How does a binder cover a surface where charges of both signs sit beside hydrophobic side chains? Covering the greasy parts displaces water, usually to good effect, but a polar group that loses its water needs a new partner. That was the problem posed by this site, a patchwork of helix, strand and loop on an ABM domain-containing protein from Exophiala.

The target sequence was: MPIPVLVTVYPESDKVSRVEELVKWVTEEVRKNEPAVSDYRSYEGRGDEPEHTVFMIFFHIENEEELHKRKSLPHHQHIAKVTDEEQLMRRPLKYVVLNGLTQWSR

The starting binder was this nanobody: QVQLQESGGGLVQAGGSLRLSCAASGSTISDNTVGWYRQAPGKEREFVAAINANGRTYYADSVKGRFTISRDNAKNTVYLQMNSLKPEDTAVYYCAVEPNTNNYRTYWGQGTQVTVSS

Co-folded model of the target and the binder:
Amino acid sequence: MPIPVLVTVYPESDKVSRVEELVKWVTEEVRKNEPAVSDYRSYEGRGDEPEHTVFMIFFHIENEEELHKRKSLPHHQHIAKVTDEEQLMRRPLKYVVLNGLTQWSR
Amino acid sequence: QVQLQESGGGLVQAGGSLRLSCAASGSTISDNTVGWYRQAPGKEREFVAAINANGRTYYADSVKGRFTISRDNAKNTVYLQMNSLKPEDTAVYYCAVEPNTNNYRTYWGQGTQVTVSS
């Protein structure tokens, strides 16, 4: 059964545009290079103040083994390197593995 | 299965210092990001500081310049040095091993009370 995952990204207040650019870039890399990932979508959570801005990335992945392999992939290594070198984050990323509850769509 | 035990909390006067320790057992945490959080009564738990496996540190704006996080991998322990303490720093402080792609659970300690009197 696919595993739902939520990732929260916490950019520094003066780095929001740069982090948005990287989120868009990695979205395309995941589409091309991670066939185990599905239902991928990302959102910018805007508050009244830039220091509260987050990005939230939601996806499904086939199983835990595929999730564990992701950090060794080149695009994830690249993002990790860039976020550290450019000091883009006000705190570490947060990962939450979810349990499905309810769902419908129009 | 990691267990975390905080220590070093207590009562201190404003302007004073405390050093919190977070000792891990059951598993090595040297490859994990470890964070400190705090919760004052009636408030949500808030991020204070974190240190990743590479040694990069992160601080909430409210504590930058006053608090220092560090790790000693040989002792499987993370520290929070808290200087220039203010009454608003009064809270229960929790350490946490943060989720990553290999482990999706946050492992929390039981907390240690820090009380800063005016």
């Amino acid at each position: 059964m696919p595993i739902p995952v939520l990732v929260t990204v916490y950019p520094e207040s003066d780095k929001v545009s740069r982090v948005e650019e990287l989120v868009k870039w990695v979205t395309e890399e995941v589409r091309k290079n991670e066939p185990a990932v599905s239902d991928y979508r990302s959102y910018e959570g805007r508050g009244d103040e830039p220091e509260h801005t987050v990005f939230m990335i939601f996806f499904h992945i086939e199983n835990e083994e595929e999730l564990h392999k992701r950090k060794s992939l080149p695009h994830h290594q690249h993002i990790a390197k860039v976020t550290d070198e450019e000091q883009l984050m006000r705190r570490p990323l947060k990962y939450v593995v979810l349990n499905g509850l309810t769902q419908w769509s129009r | 299965q990691v267990q975390l035990q905080e220590s070093g909390g207590g009562l201190v006067q404003a302007g004073g210092s405390l050093r919190l320790s977070c000792a891990a057992s059951g598993s090595t945490i040297s490859d994990n990001t470890v964070g400190w959080y705090r919760q004052a009564p009636g408030k949500e738990r808030e991020f204070v500081a974190a240190i990743n496996a590479n040694g990069r540190t992160y601080y909430a704006d409210s504590v930058k310049g006053r608090f220092t996080i560090s790790r000693d991998n040989a002792k499987n322990t993370v520290y929070l040095q808290m200087n220039s303490l203010k009454p608003e720093d009064t809270a229960v402080y929790y350490c946490a091993v943060e989720p990553n792609t290999n482990n999706y659970r946050t492992y929390w300690g039981q907390g240690t009370q820090v009380t800063v009197s005016s």

Residues were numbered sequentially along each chain, not by an antibody scheme. All structures and binding effects here were computed, and only experiments could confirm them.

At the outset, the binder's Thr33, Phe47, Ala50 and Tyr58 gathered around target Pro92, while its CDR2 loop reached target Asp84. Its CDR3 lay between a target helix bearing His68 and a strand bearing Tyr95. Each trial was built on, and compared with, the best design so far, called the reference.

## Trial 1: N103P

We began in CDR3 with N103P, which came out ahead in the prediction. The binder's Asn103 had made no lasting contact, whereas proline rested against target His68. Binder Asn100 also gained a hydrogen bond to target Lys71, although binder Thr101 left target Tyr95. Proline restricts the backbone, so it may have steadied the loop as well as adding contact. This design became the reference.

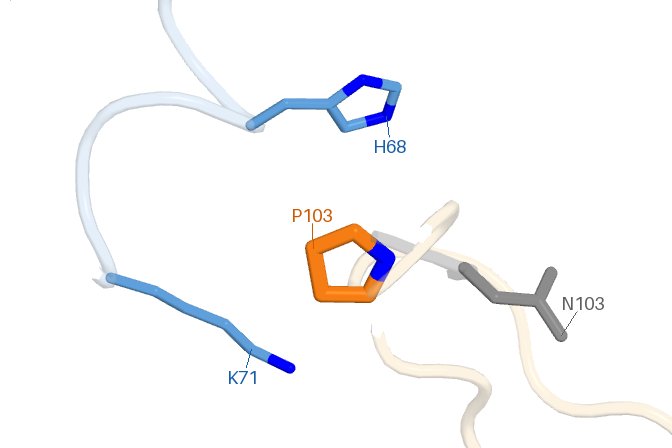
N103P is shown with target His68 and Lys71, with the old side chain gray, the new one orange and target residues blue, as in all close-ups. The close-ups each come from a single predicted structure, whose polar contacts are dashed; the text follows the consensus of the predictions, so the two can differ.

## Trial 2: T33I+N52E

With T33I+N52E, in CDR1 and CDR2, predicted binding was essentially unchanged. Isoleucine lay against target Pro92 as threonine had. Glu52 gave up the hydrogen bond from Asn52 to target Asp84 and only grazed Pro92. Meanwhile, binder Arg56 traded its contact with target Gln87 for hydrogen bonds to target Thr83, and binder Tyr58 reached target Arg90. Gains and losses may have cancelled, and the reference stayed.

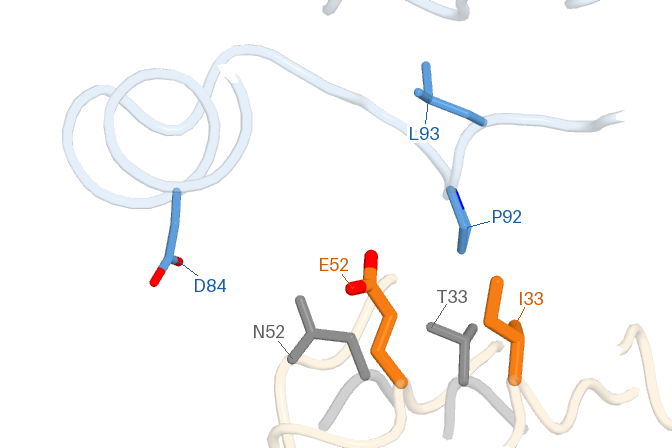
T33I+N52E is shown with target Asp84, Pro92 and Leu93.

## Trial 3: N54Y

N54Y, in CDR2, was expected to give a weaker binder. The binder's Asn54 had hydrogen-bonded to target Asp84, but tyrosine found no stable partner. Its hydroxyl can donate a hydrogen bond, though the long ring probably put it in the wrong place. A new contact between binder Thr101 and target His68 did not rescue the design.

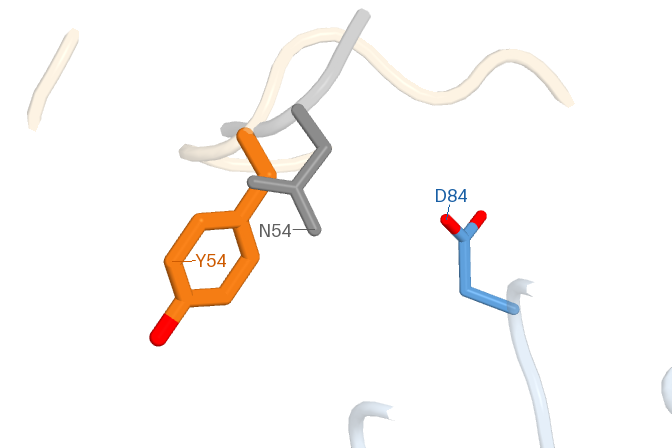
N54Y is shown with target Asp84.

## Trial 4: Y104K

Back in CDR3, Y104K came out behind in the prediction. The binder's Tyr104 had lain against target Glu64, Leu67 and Val97. Lysine kept only Glu64, forming a salt bridge with it. Apparently that ion pair was a poor exchange for a ring covering hydrophobic side chains.

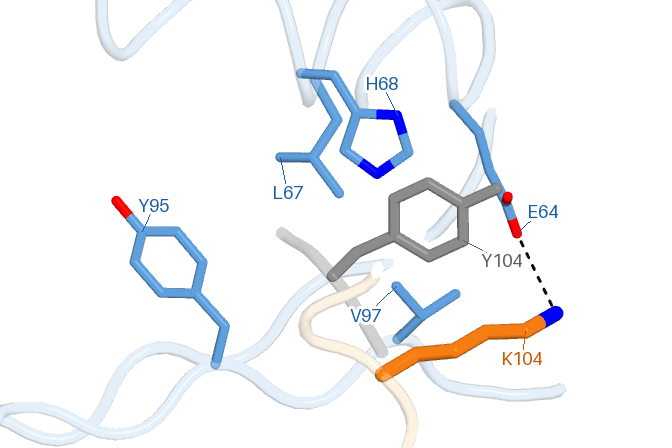
Y104K is shown with target Glu64, Leu67, His68, Tyr95 and Val97.

## Trial 5: N54H

N54H left predicted binding about where it was. Histidine preserved the binder's hydrogen bond to target Asp84, plausibly because a ring NH can stand in for the asparagine amide. With no clear gain, the reference kept Asn54.

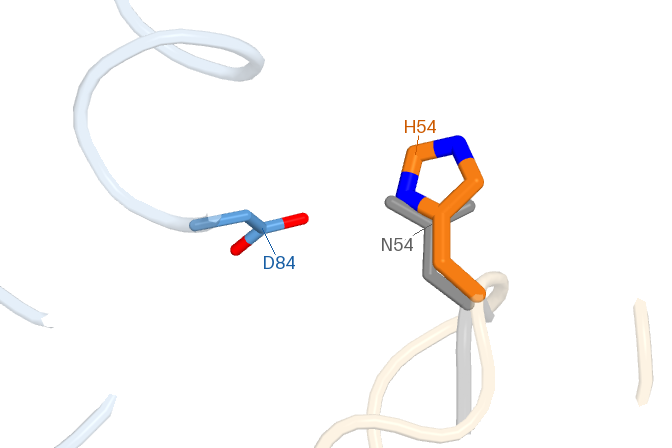
N54H is shown with target Asp84.

## Trial 6: P103T

Predicted binding was reduced with P103T. Threonine did not hold the contact that binder Pro103 had made with target His68. The binder also shifted on the target, and its Asn100 lost the hydrogen bond to target Lys71. Both gains of the first trial had gone, supporting the idea that proline organized this loop.

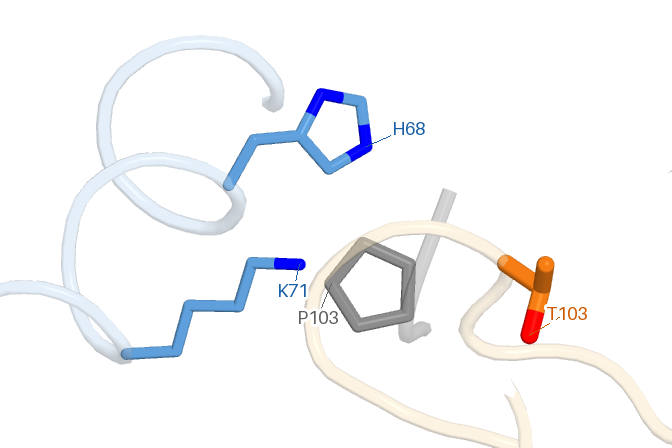
P103T is shown with target His68 and Lys71.

## Trial 7: N100V+P103L

The CDR3 pair N100V+P103L made predicted binding weaker. Valine has no polar side-chain group to replace the bond from binder Asn100 to target Lys71, and it found no steady contact. Leucine lost proline's contact with target His68 and merely brushed target Tyr95, Val96 and Val97. The added hydrophobic surface seemingly found little to cover, but neither mutation could be blamed alone.

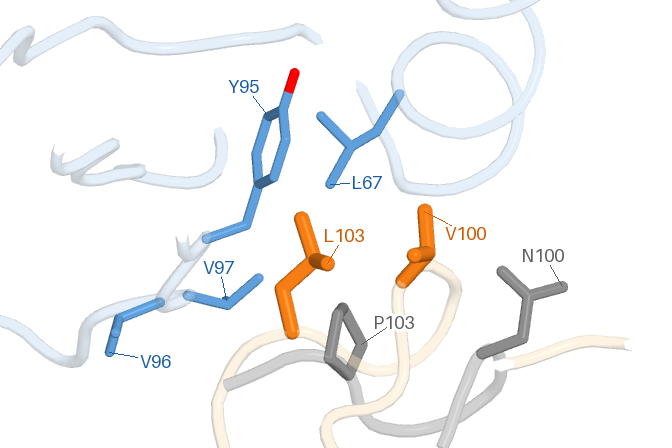
N100V+P103L is shown with target Leu67, Tyr95, Val96 and Val97, with the old binder laid onto the new pose.

## Trial 8: N54D

N54D came out far behind in the prediction. The hydrogen bond from binder position 54 to target Asp84 vanished, as did the one from binder Asn100 to target Lys71. Aspartate has nearly the shape of asparagine, but replaces a donor with a negative charge. Repulsion from Asp84 could explain why it fared worse than tyrosine, which also lost the Asp84 bond.

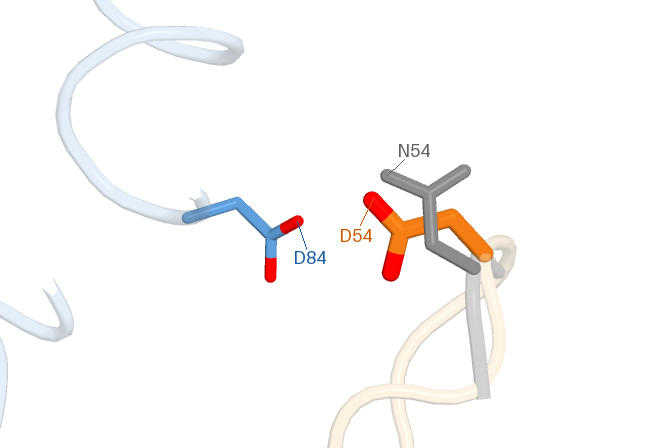
N54D is shown with target Asp84.

## Trial 9: Y104R

For Y104R, the model gave weaker binding. Arginine reached target Tyr95 but abandoned tyrosine's contacts with target Glu64, Leu67 and Val97, and brought its positive charge close to target Lys71. Both basic replacements had now left the same hydrophobic patch, which suggested a shared cause, perhaps compounded here by repulsion.

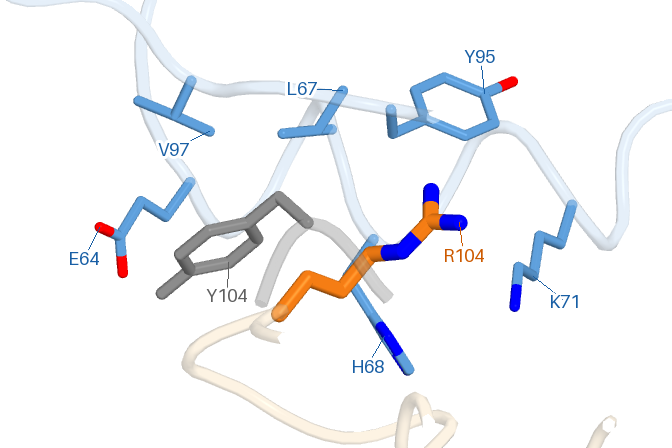
Y104R is shown with target Glu64, Leu67, His68, Lys71, Tyr95 and Val97.

## Trial 10: T101S+N102D

With T101S+N102D in CDR3, predicted binding was improved. In the reference, binder Thr101 and Asn102 had only skimmed target His68. Ser101 did the same, but Asp102 settled against the histidine and hydrogen-bonded to it. A carboxylate is a good acceptor for an imidazole NH, making this a plausible source of the gain, although the mutations were not tested separately. Both entered the reference.

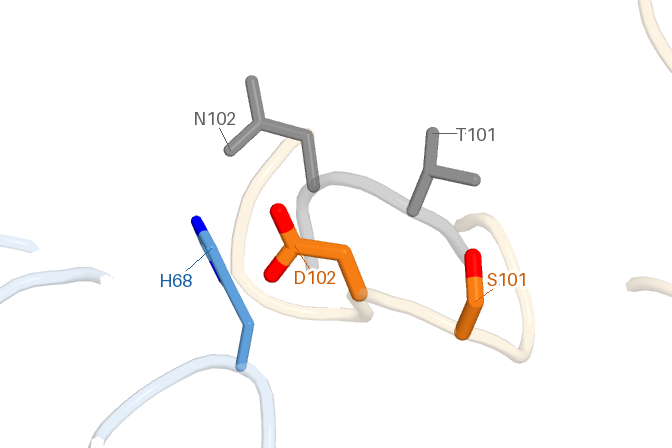
T101S+N102D is shown with target His68.

## Trial 11: Y104F

Y104F reduced predicted binding. In the current reference, binder Tyr104 touched target Val5, Leu67, Tyr95 and Val97 and hydrogen-bonded to target Arg70. Phenylalanine, lacking the hydroxyl, retained only Leu67 and Val97. Binder Asp102 also lost its hydrogen bond to target His68, despite new links from the binder's Ser101 backbone to His68 and from binder Lys64 to target Glu12. A ring alone seemed insufficient, and the hydroxyl may have helped to seat it.

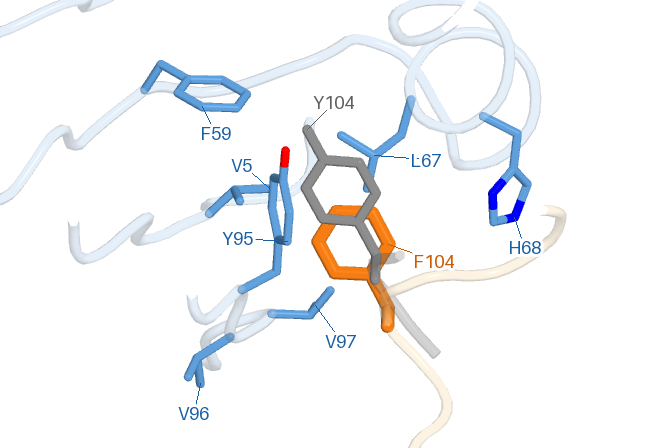
Y104F is shown with target Val5, Phe59, Leu67, His68, Tyr95, Val96 and Val97.

## Trial 12: E98Q

E98Q, near the start of CDR3, made predicted binding much stronger. The binder's Glu98 had hardly reached target Leu93 and Tyr95. Glutamine hydrogen-bonded to the Leu93 backbone and lay against Tyr95. Binder Arg105 also gained contact with target His68, while binder Tyr37 lost its hydrogen bond to target Arg91.

Why might so similar a shape have mattered? An amide can donate to a backbone carbonyl, which a charged carboxylate cannot, and it costs less to remove from water. Either could have contributed. This design became the reference.

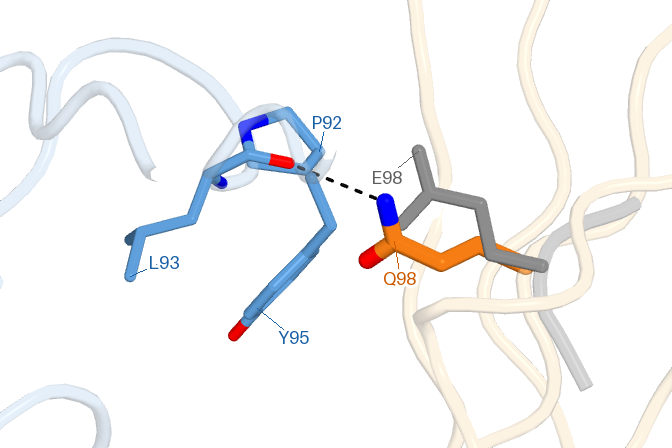
E98Q is shown with target Pro92, Leu93 and Tyr95.

## Trial 13: N54S+D102S

N54S+D102S, spanning CDR2 and CDR3, was expected to be a much weaker binder. Ser54 still hydrogen-bonded to target Asp84, but Ser102 lost aspartate's bond to target His68 and scarcely touched it. Binder Arg105 lost its own hydrogen bond to His68, and binder Gln98 let go of target Leu93 and Tyr95, though the bond from binder Tyr37 to target Arg91 returned. The losses clustered in CDR3, pointing toward position 102 without clearing position 54.

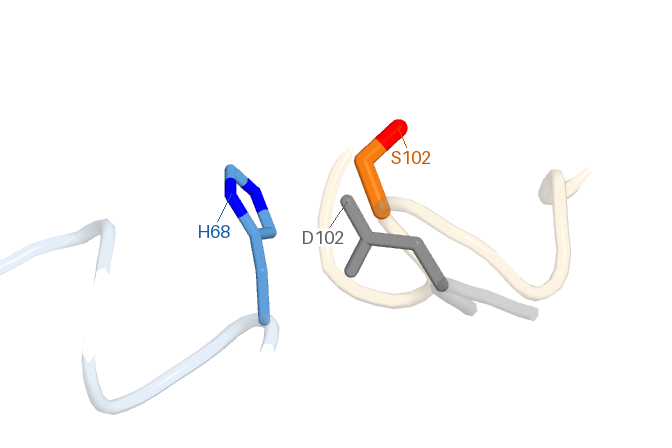
The D102S mutation is shown with target His68.

## Trial 14: N52A

Predicted binding was weaker for N52A. Alanine could not make the hydrogen bond from binder Asn52 to target Asp84, and it touched nothing consistently. Glutamate had lost that bond in trial 2 with no net penalty, but alongside another mutation and new contacts. The bond therefore looked useful, though perhaps replaceable.

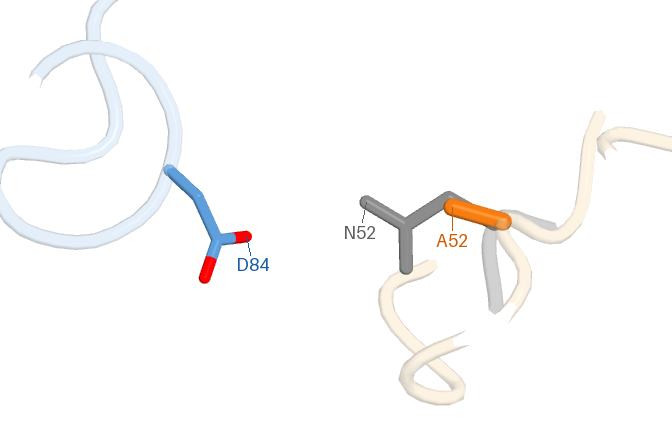
N52A is shown with target Asp84.

## Trial 15: T33I

On its own, T33I made no clear difference to predicted binding. Threonine and isoleucine, both branched near the backbone, each rested on target Pro92. Extra hydrophobic bulk apparently added little, and the binder kept Thr33.

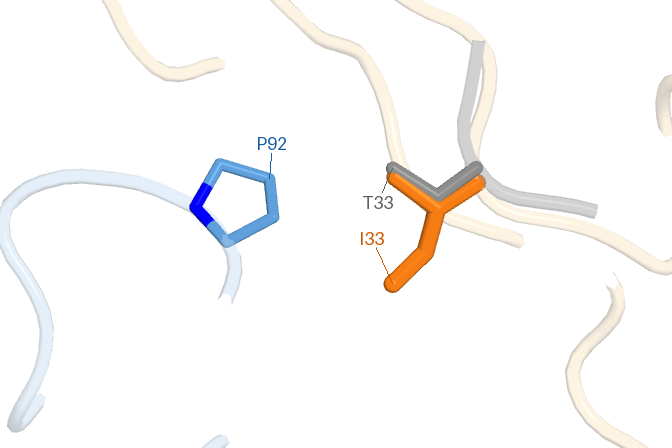
T33I is shown with target Pro92.

## Trial 16: R105I

R105I, in CDR3, came out roughly level in the prediction. The binder's Arg105 had formed a salt bridge with target Glu64 and both hydrogen-bonded to and leaned on target His68. Isoleucine kept only the packing against His68. Perhaps the polar links had barely repaid the cost of displacing water. Arginine stayed in the reference.

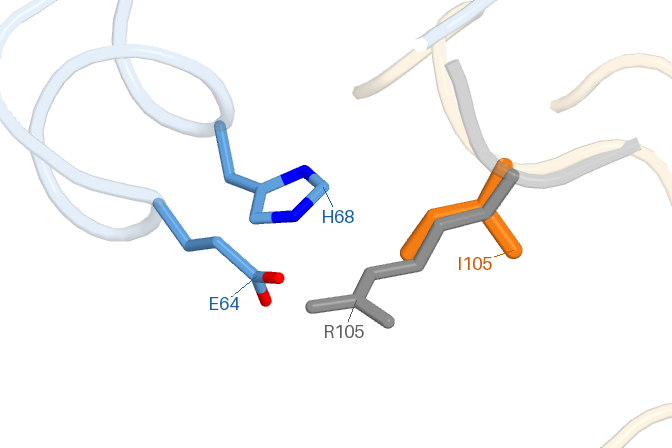
R105I is shown with target Glu64 and His68.

## Trial 17: D102G

With D102G, predicted binding was reduced. Glycine had no side chain to bond with target His68, and only grazed it and target Lys71. The binder's loop contacts rearranged: Pro103 moved from target Lys71 and Tyr95 to His68, Tyr104 and the Pro99 backbone engaged Lys71, and Arg105 lost its hydrogen bond to His68. As with serine, losing aspartate went with wider changes, suggesting that it helped to position CDR3.

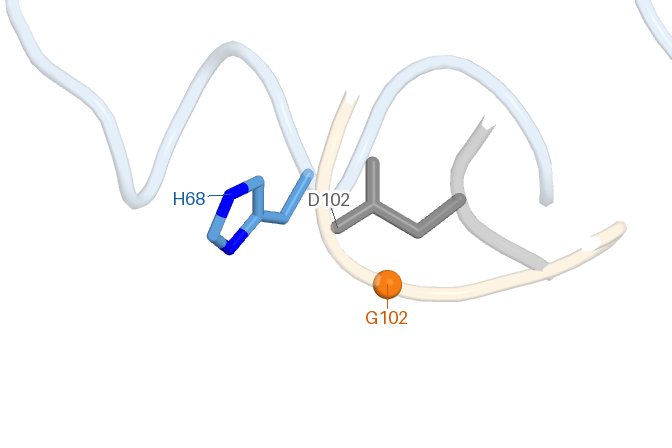
D102G is shown with target His68.

## Trial 18: Y58W

Y58W, in CDR2, left predicted binding greatly reduced. The binder's Tyr58 had lain along target Met89, Arg90, Arg91 and Pro92. Tryptophan kept the Arg90 to Pro92 contacts and hydrogen-bonded to the Met89 backbone, and binder Tyr37 regained its bond to target Arg91. However, binder Asn52 and Asn54 both lost target Asp84, and binder Gln98 came off target Tyr95. The larger ring may have fitted locally by displacing its neighbors.

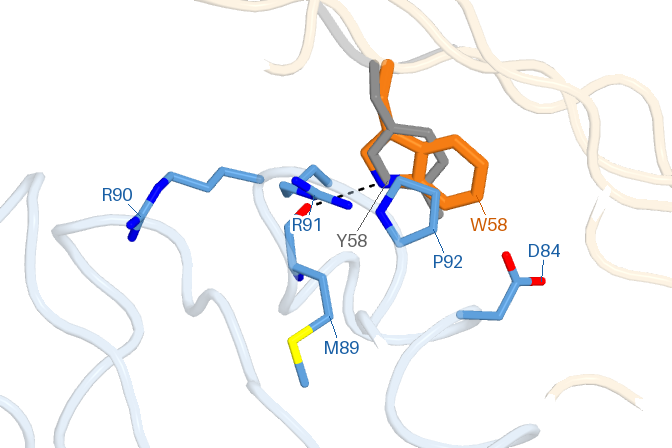
Y58W is shown with target Asp84, Met89, Arg90, Arg91 and Pro92.

## The final design and its target

The best design was that of trial 12, carrying E98Q+T101S+N102D+N103P, all in CDR3. It came out far ahead of the start in the prediction, with a confidently modelled interface.

Its sequence was: QVQLQESGGGLVQAGGSLRLSCAASGSTISDNTVGWYRQAPGKEREFVAAINANGRTYYADSVKGRFTISRDNAKNTVYLQMNSLKPEDTAVYYCAVQPNSDPYRTYWGQGTQVTVSS

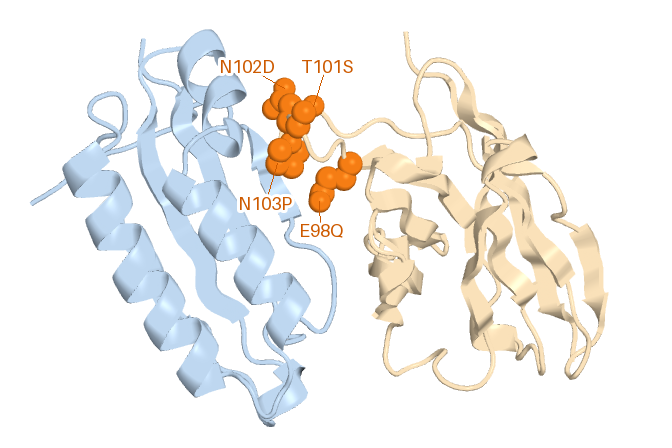
The whole final complex is shown with the target pale blue, the binder pale orange and the side chains that differ from the start as orange spheres.

So what did this target want? In CDR3, the predictions favored glutamine at 98 against the target's Leu93 backbone and Tyr95, aspartate at 102 to bond with target His68, and proline at 103, which finally rested on target Lys71 and Tyr95. At 104 they favored tyrosine, whose ring covered the patch around target Leu67 and Val97 while its hydroxyl could reach target Arg70.

In CDR2, they favored compact, neutral donors facing target Asp84: asparagine at 52, and asparagine or histidine at 54. Binder Tyr58 lined the target loop around Pro92, joined by Phe47 and Ala50, which were never varied. Positions 33 and 105 tolerated isoleucine without a predicted gain.

The predictions argued against acid at binder positions 54 and 98, tyrosine at 54, a basic residue or phenylalanine at 104, trimming the side chains at 52 or 102, and enlarging the ring at 58. Above all, they favored side chains that suited their own partner while leaving the neighboring contacts in place.